# Reading a minibinder interface on a DUF1476 protein, swap by swap

A phenylalanine, with an arginine as its next neighbor, marked this largely helical site on a DUF1476 domain-containing protein from Alphaproteobacteria. All structures and binding effects described here came from computational prediction, not laboratory testing.

Target sequence: MSDIFRQKEAAEEAKAAQDDTRRFRQHVAMMRHFGRMIDEECGRPTTDLAEKLADIAVMHGLKGDVMAQLRPVIDASQVSIAEPRLHELLGQARREAGL

Starting 93-residue minibinder, the initial lead: SSLLDRLFEAADPNDPEVKWLKKLRRMLDEAIQKTIDQIEAVEADGSLGDEERKAQADELEDKLNDLWINDYFFRKAAIEELQELIAEQAANQ

Predicted starting complex, target first:
Amino acid sequence: MSDIFRQKEAAEEAKAAQDDTRRFRQHVAMMRHFGRMIDEECGRPTTDLAEKLADIAVMHGLKGDVMAQLRPVIDASQVSIAEPRLHELLGQARREAGL
Amino acid sequence: SSLLDRLFEAADPNDPEVKWLKKLRRMLDEAIQKTIDQIEAVEADGSLGDEERKAQADELEDKLNDLWINDYFFRKAAIEELQELIAEQAANQ
Repeated sequence: MSDIFRQKEAAEEAKAAQDDTRRFRQHVAMMRHFGRMIDEECGRPTTDLAEKLADIAVMHGLKGDVMAQLRPVIDASQVSIAEPRLHELLGQARREAGL
Repeated sequence: SSLLDRLFEAADPNDPEVKWLKKLRRMLDEAIQKTIDQIEAVEADGSLGDEERKAQADELEDKLNDLWINDYFFRKAAIEELQELIAEQAANQ
């Protein structure tokens, strides 16, 4: 028990030294924007993928190739948007989040 | 009780943003507890060899560390978001 709590404290300090809360909020916002844009283009409820993609940013963080990380969730939602268009929407969402 | 708890109590419980933040808190809490339970199960598993037990526990501990980092940033972001929502609510009074 005490070793687990020491690990938790160390992890929080290391992450705080490298990242900040603003960057985290920007990543979550980017995912909400991206999911909203997909939802709108597909005629879905505008909160469906917006929430699902934002959940990924919170639960797992965004690391490496973001599109590869999101692909399984996007595919499971069975949206019919071409890959080049998805990249355009992700780029727009990044700019709207201030990244 | 924590600052986050007090802010959830002060915020409008019917606001969709507040509901979403509560869901995320529950999801993270559940994932963290599940991972802790898995580590304890691996460490108590008499059928594992020492090397396999360590490898499985190390993998789960890495997962737990990532969850704790995300939870830390989530809680700070949620505090900021709830404070903004409550301030907006008060400004409209």

The binder's second helix lay along the target's Asp55, Val58 and Met59, while its third ran past the target's N-terminal helix, Phe24 and Arg25.

## p.Tyr72His/p.Phe73Asp/p.Glu80His/p.Glu81Tyr

In the third helix, Tyr72 touched target Glu12 and Ala16, Phe73 touched target Lys15, Asp19, Asp20 and Phe24, and both glutamates paired with target Arg25. These swaps sharply reduced predicted binding, leaving no reliable pose. Putting an aspartate near target aspartates while removing Arg25's partners may have made the charges a poor match.

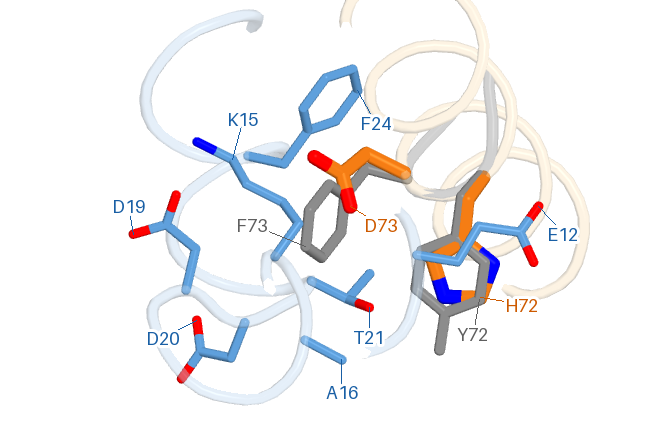
p.Phe73Asp/p.Tyr72His overlaid on the earlier pose near target Glu12, Asp20 and Phe24, with old side chains gray, new ones orange and target residues blue. These views use one predicted model apiece and draw its polar contacts as dashes; a bond that most other predictions lack is treated as absent in the text.

## p.Glu17Thr/p.Trp68Leu/p.Tyr72Gln/p.Phe73Ala

Glu17, in the second helix, formed a salt bridge with target Arg32. Trp68 rested on target Ile4, Gln7 and Lys8, near its aromatic neighbors Tyr72 and Phe73. The prediction marked this candidate as strongly affinity-lowering. It had no dependable placement, perhaps because a charge pair and much aromatic surface vanished together.

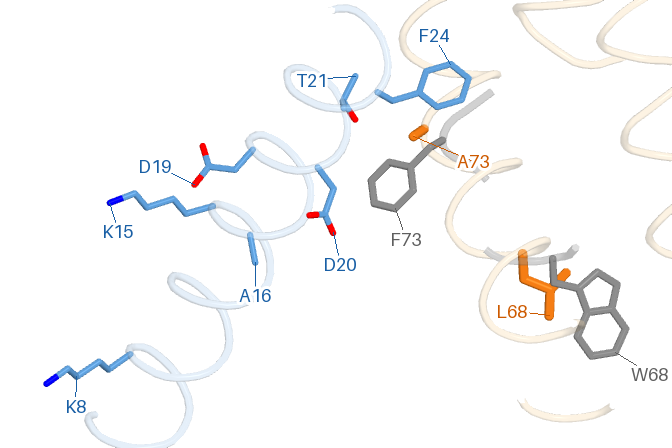
p.Phe73Ala/p.Trp68Leu near target Lys8, Lys15 and Phe24.

## p.Lys23Arg/p.Leu24Ile/p.Trp68Met/p.Asn70Ala

Lys23 paired with target Glu51 and Asp55, Leu24 touched target Asp55 and Val58, and Trp68 covered the target's N-terminal helix. Asn70 hydrogen-bonded to target Met59's backbone. This candidate was a much weaker predicted hit than the current lead, with no trustworthy pose. Alanine's side chain cannot hydrogen-bond, making it a suspect, though not an isolated one.

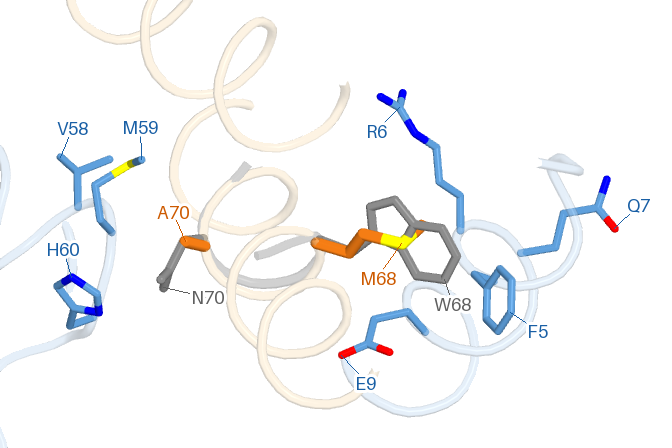
p.Trp68Met/p.Asn70Ala near target Gln7, Met59 and His60.

## p.Glu17Tyr/p.Phe74Tyr

Glu17 paired with target Arg32, and Phe74 sat against target Phe24 and Val58. With these swaps, the modelled complex seemed far more loosely bound, and its geometry was uncertain. The lost salt bridge, a hydroxyl pushed into a greasy patch, or both could have been responsible.

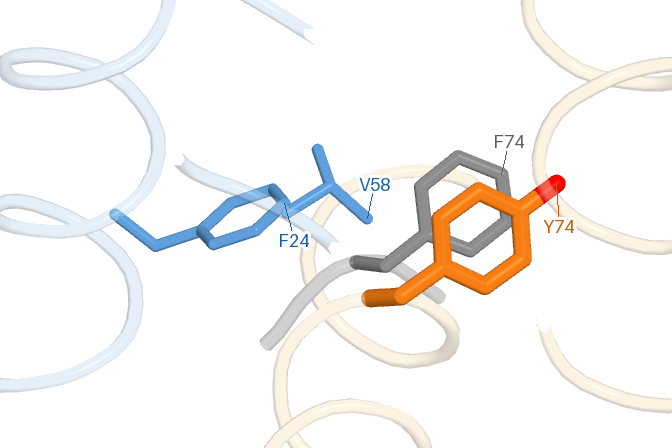
p.Phe74Tyr beside target Phe24 and Val58.

## p.Asn65Leu/p.Trp68Lys

Asn65 grazed target Gln7 and Ala11, while Trp68 lay on target Ile4, Gln7 and Lys8. Predicted binding was about flat, and the lead stayed. Neither new residue kept a steady target contact, suggesting that the tryptophan's packing was dispensable here.

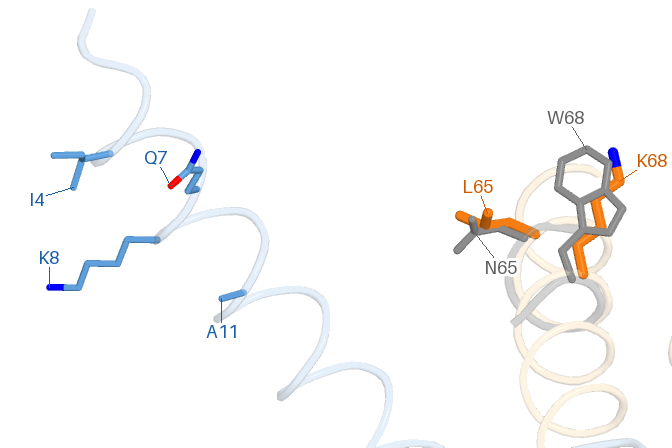
p.Trp68Lys/p.Asn65Leu near target Ile4, Gln7, Lys8 and Ala11.

## p.Glu17Leu/p.Leu28Met/p.Ala31Gln/p.Asp66Glu

Glu17 and Asp66 formed salt bridges with target Arg32 and Lys63, respectively. Leu28 touched target Val58 and Met59, and Ala31 skimmed the latter. The swaps greatly reduced predicted binding, and no convincing pose emerged. Leucine could not replace Glu17's charge, which may have contributed.

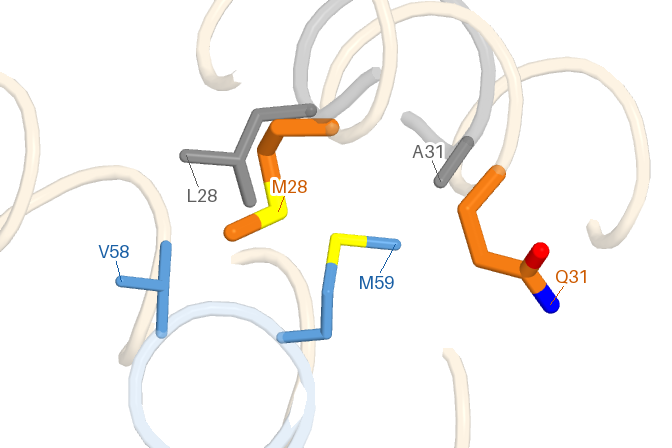
p.Leu28Met/p.Ala31Gln beside target Val58 and Met59.

## p.Leu28Ala/p.Asp66Glu/p.Phe73Leu/p.Glu80Ala

Leu28 covered target Val58 and Met59, Phe73 reached target Phe24 and its surroundings, and Asp66 and Glu80 paired with target Lys63 and Arg25. This variant was predicted to be strongly affinity-lowering, with no settled pose. The alanines plausibly cost hydrophobic packing on one helix and a salt bridge on the other.

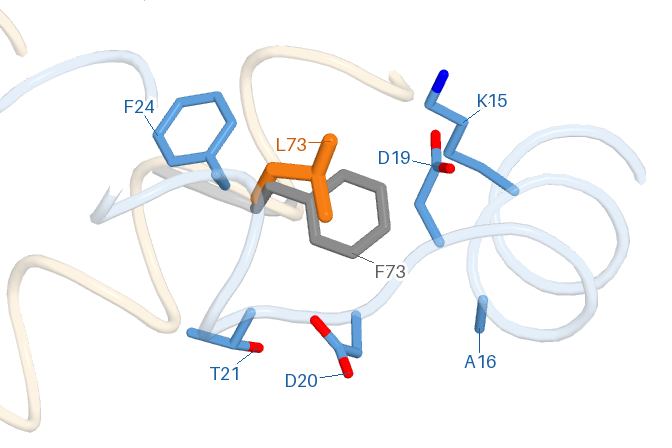
p.Phe73Leu overlaid on the earlier pose near target Lys15, Asp20 and Phe24.

## p.Ala31Ser

Ala31, in the second helix, only brushed target Met59. The candidate was a predicted hit comparable to the current lead, which was retained. Serine brushed the same residue, so this edge position apparently tolerated a small polar group.

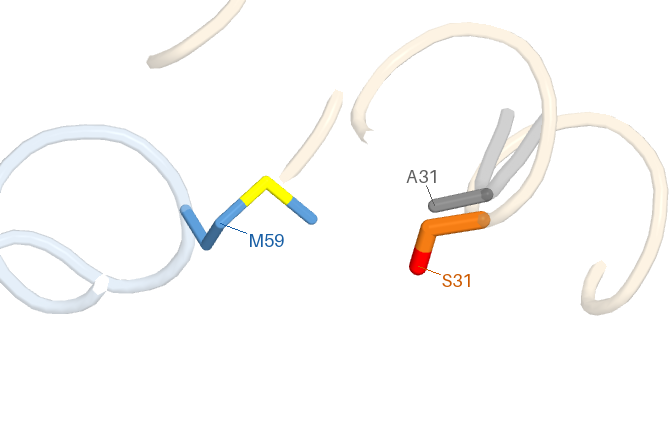
p.Ala31Ser beside target Met59.

## p.Ile69Glu/p.Phe73Trp/p.Phe74Tyr/p.Lys76Met

Ile69 touched target Ala11 and Lys15, both phenylalanines met target Phe24, and Lys76 grazed target Thr21. The modelled complex seemed more loosely bound and lacked a reliable arrangement. Extra bulk and polarity around target Phe24 may have hurt, but the swaps could not be separated.

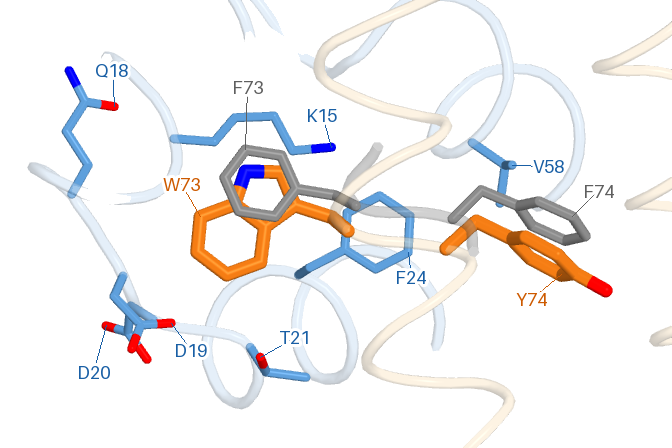
p.Phe73Trp/p.Phe74Tyr near target Lys15, Phe24 and Val58.

## p.Leu28Met

Leu28 lay against target Val58 and Met59. The computed call for binding was flat, so the lead was unchanged. Methionine kept those contacts, suggesting that another similarly sized hydrophobic residue could do the job.

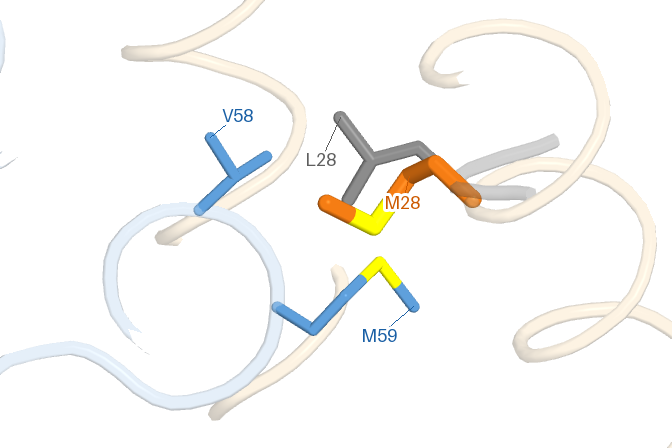
p.Leu28Met against target Val58 and Met59.

## p.Asn70Phe

Asn70, in the third helix, hydrogen-bonded to the backbone of target Met59 near a helix end. This swap alone sharply reduced predicted binding and left no credible pose. Phenylalanine could not make that bond and probably crowded a spot suited to a compact polar group.

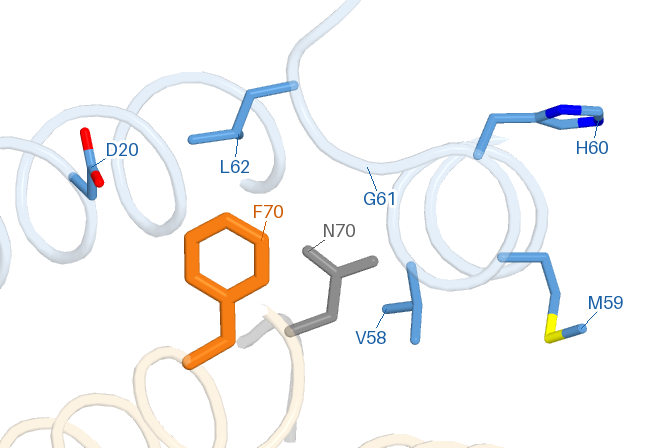
p.Asn70Phe near target Val58, Met59, His60 and Gly61.

## p.Met27Arg/p.Glu61Ser/p.Phe73Trp/p.Glu84Gln

Met27 touched target Asp55 and Met59, Glu61 grazed target Gln7, Phe73 lay by target Phe24, and Glu84 paired with target Arg25. The candidate was predicted to be affinity-lowering. With no dependable pose, the cause stayed unclear, although both candidates carrying Trp73 had fared poorly.

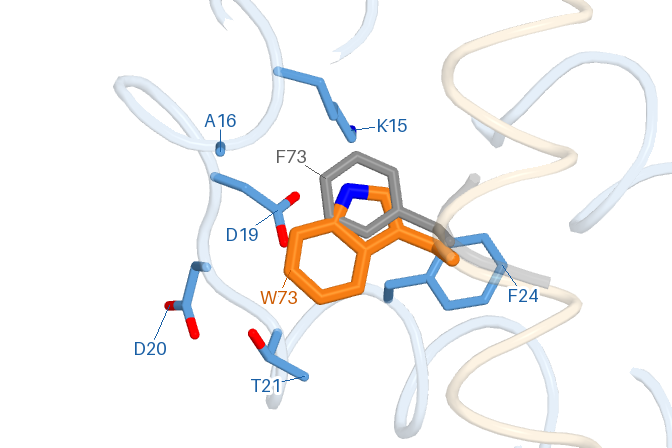
p.Phe73Trp near target Lys15, Asp20 and Phe24.

## p.Lys23Arg

Lys23, in the second helix, formed salt bridges with target Glu51 and Asp55. This candidate was a stronger predicted hit and became the current lead. Arginine kept the same partners, and its broad guanidinium group may have spanned them better. Its earlier appearance alongside other swaps had concealed this benefit.

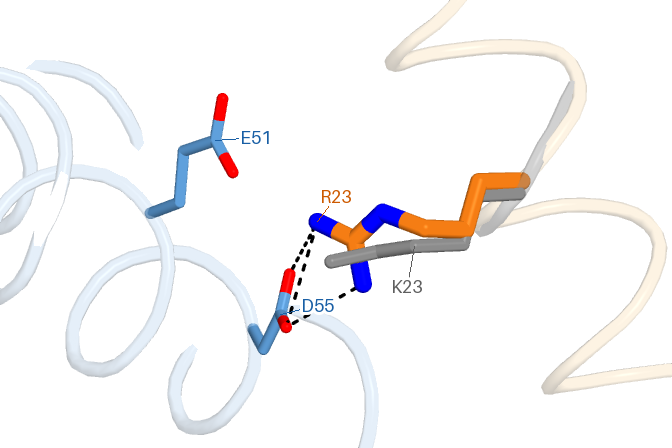
p.Lys23Arg beside target Glu51 and Asp55.

## p.Leu24Met/p.Phe73Gln

In the current lead, Leu24 touched target Asp55 and Val58, and Phe73 touched target Asp20 and Phe24. With both swaps, the modelled complex seemed much more tightly bound, and they were carried forward.

Met24 kept leucine's partners, Gln73 retained target Phe24, and binder Trp20 traded target Glu51 for Val58. Flexible methionine may have eased the packing, while glutamine may have suited Phe24's polar surroundings. Neither swap was tested alone.

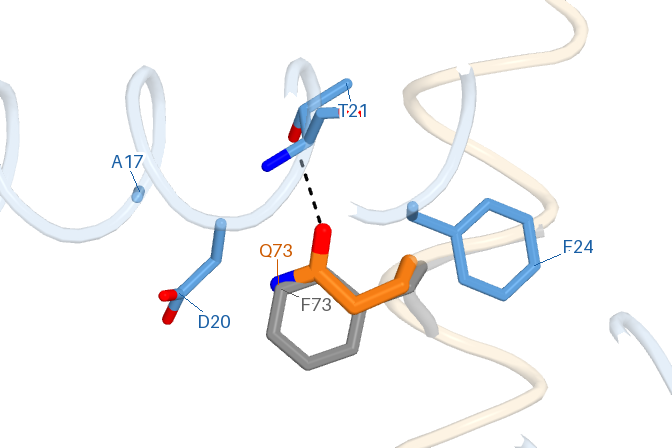
p.Phe73Gln near target Asp20, Thr21 and Phe24.

## p.Trp20Phe

Trp20, in the second helix, touched target Val28, Arg32, Ala54 and Val58 and hydrogen-bonded to target Asp55. Predicted binding was sharply down.

Phenylalanine lost the hydrogen bond and the Val58 contact. Binder Arg23 and Met27 gained some packing, but Phe74 lost target Val58 and Glu81 lost its bridge to target Arg25. Tryptophan's larger ring and NH donor probably helped seat the whole interface.

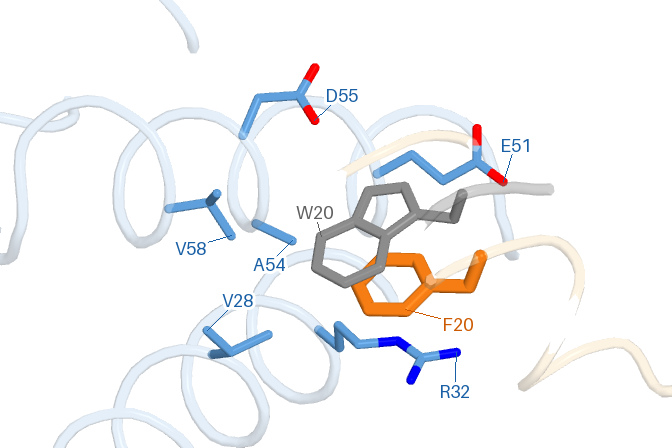
p.Trp20Phe among target Val28, Arg32, Asp55 and Val58.

## p.Glu17Pro/p.Arg23Thr/p.Met24Glu/p.Glu81Asp

Glu17, Arg23 and Glu81 paired with target Arg32, Glu51/Asp55 and Arg25, respectively, while Met24 touched target Asp55 and Val58. These swaps greatly reduced predicted binding, with no reliable pose remaining. Removing a positive charge and adding a negative one beside the target's acidic patch likely hurt, and proline may have disturbed the helix.

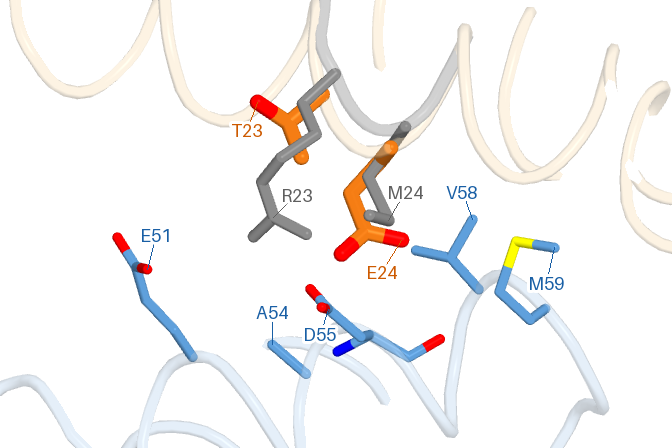
p.Met24Glu/p.Arg23Thr overlaid on the earlier pose near target Glu51, Asp55 and Val58.

## p.Met27Glu/p.Asn65Glu/p.Ala77Phe/p.Gln83Arg

Met27 touched target Met59 and Ala77 touched target Phe24 and Arg25, while Asn65 and Gln83 had no steady partners. This candidate was predicted to be affinity-enhancing and became the current lead.

Phe77 kept alanine's contacts and reached target Val28, and binder Trp20 regained target Glu51. Glu27 still touched target Met59 but sat near the like-charged Asp55. Glu65 grazed target Ala11, and Arg83 had no steady contact. The added aromatic packing was a plausible source of the gain, though never isolated.

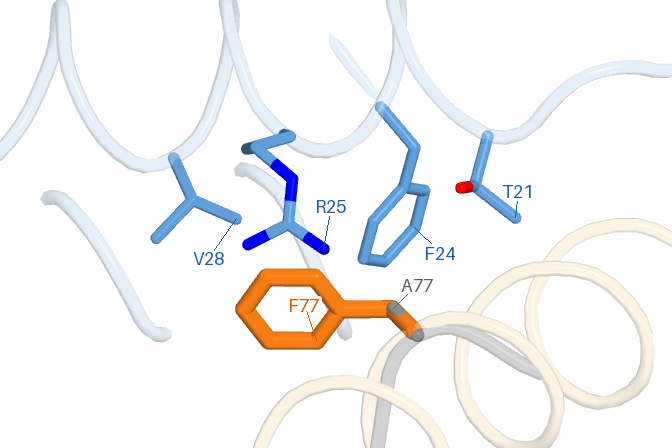
p.Ala77Phe near target Phe24, Arg25 and Val28, with the old binder overlaid on the new pose.

## The resulting design

The best design carried p.Lys23Arg/p.Leu24Met/p.Met27Glu/p.Asn65Glu/p.Phe73Gln/p.Ala77Phe/p.Gln83Arg. It had a confidently modelled interface and far better predicted binding than the start.

Final sequence: SSLLDRLFEAADPNDPEVKWLKRMRRELDEAIQKTIDQIEAVEADGSLGDEERKAQADELEDKLEDLWINDYQFRKFAIEELRELIAEQAANQ

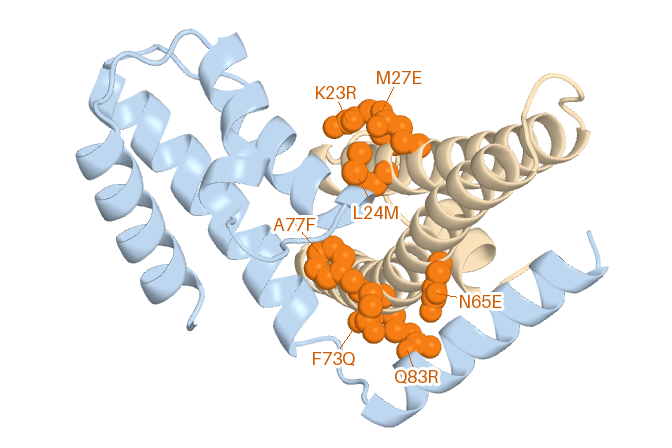
The whole final complex, with the target pale blue, the binder pale orange and side chains differing from the start as orange spheres.

## What this target wants from a binder

The predictions favored hydrophobic cover over target Phe24, Val58 and Met59, supplied by binder Met24, leucine or methionine at 28, Phe74 and Phe77. Gln73 fitted the polar rim, although support for it, Met24 and Phe77 came only from combined swaps.

The clearest preferences were for binder Trp20 and Asn70, hydrogen-bonding to target Asp55 and the Met59 backbone, and Arg23 facing target Glu51 and Asp55. The best model also kept acidic binder residues opposite target Arg32 (Glu17), Lys63 (Asp66) and Arg25 (Glu80 and Glu81). Binder positions 31, 65 and 68 appeared more forgiving.

The predictions argued against phenylalanine at binder position 20 or 70. Less decisively, because other swaps came along, they disfavored removing Glu17's charge, tyrosine at 74, tryptophan or aspartate at 73, and glutamate at 24.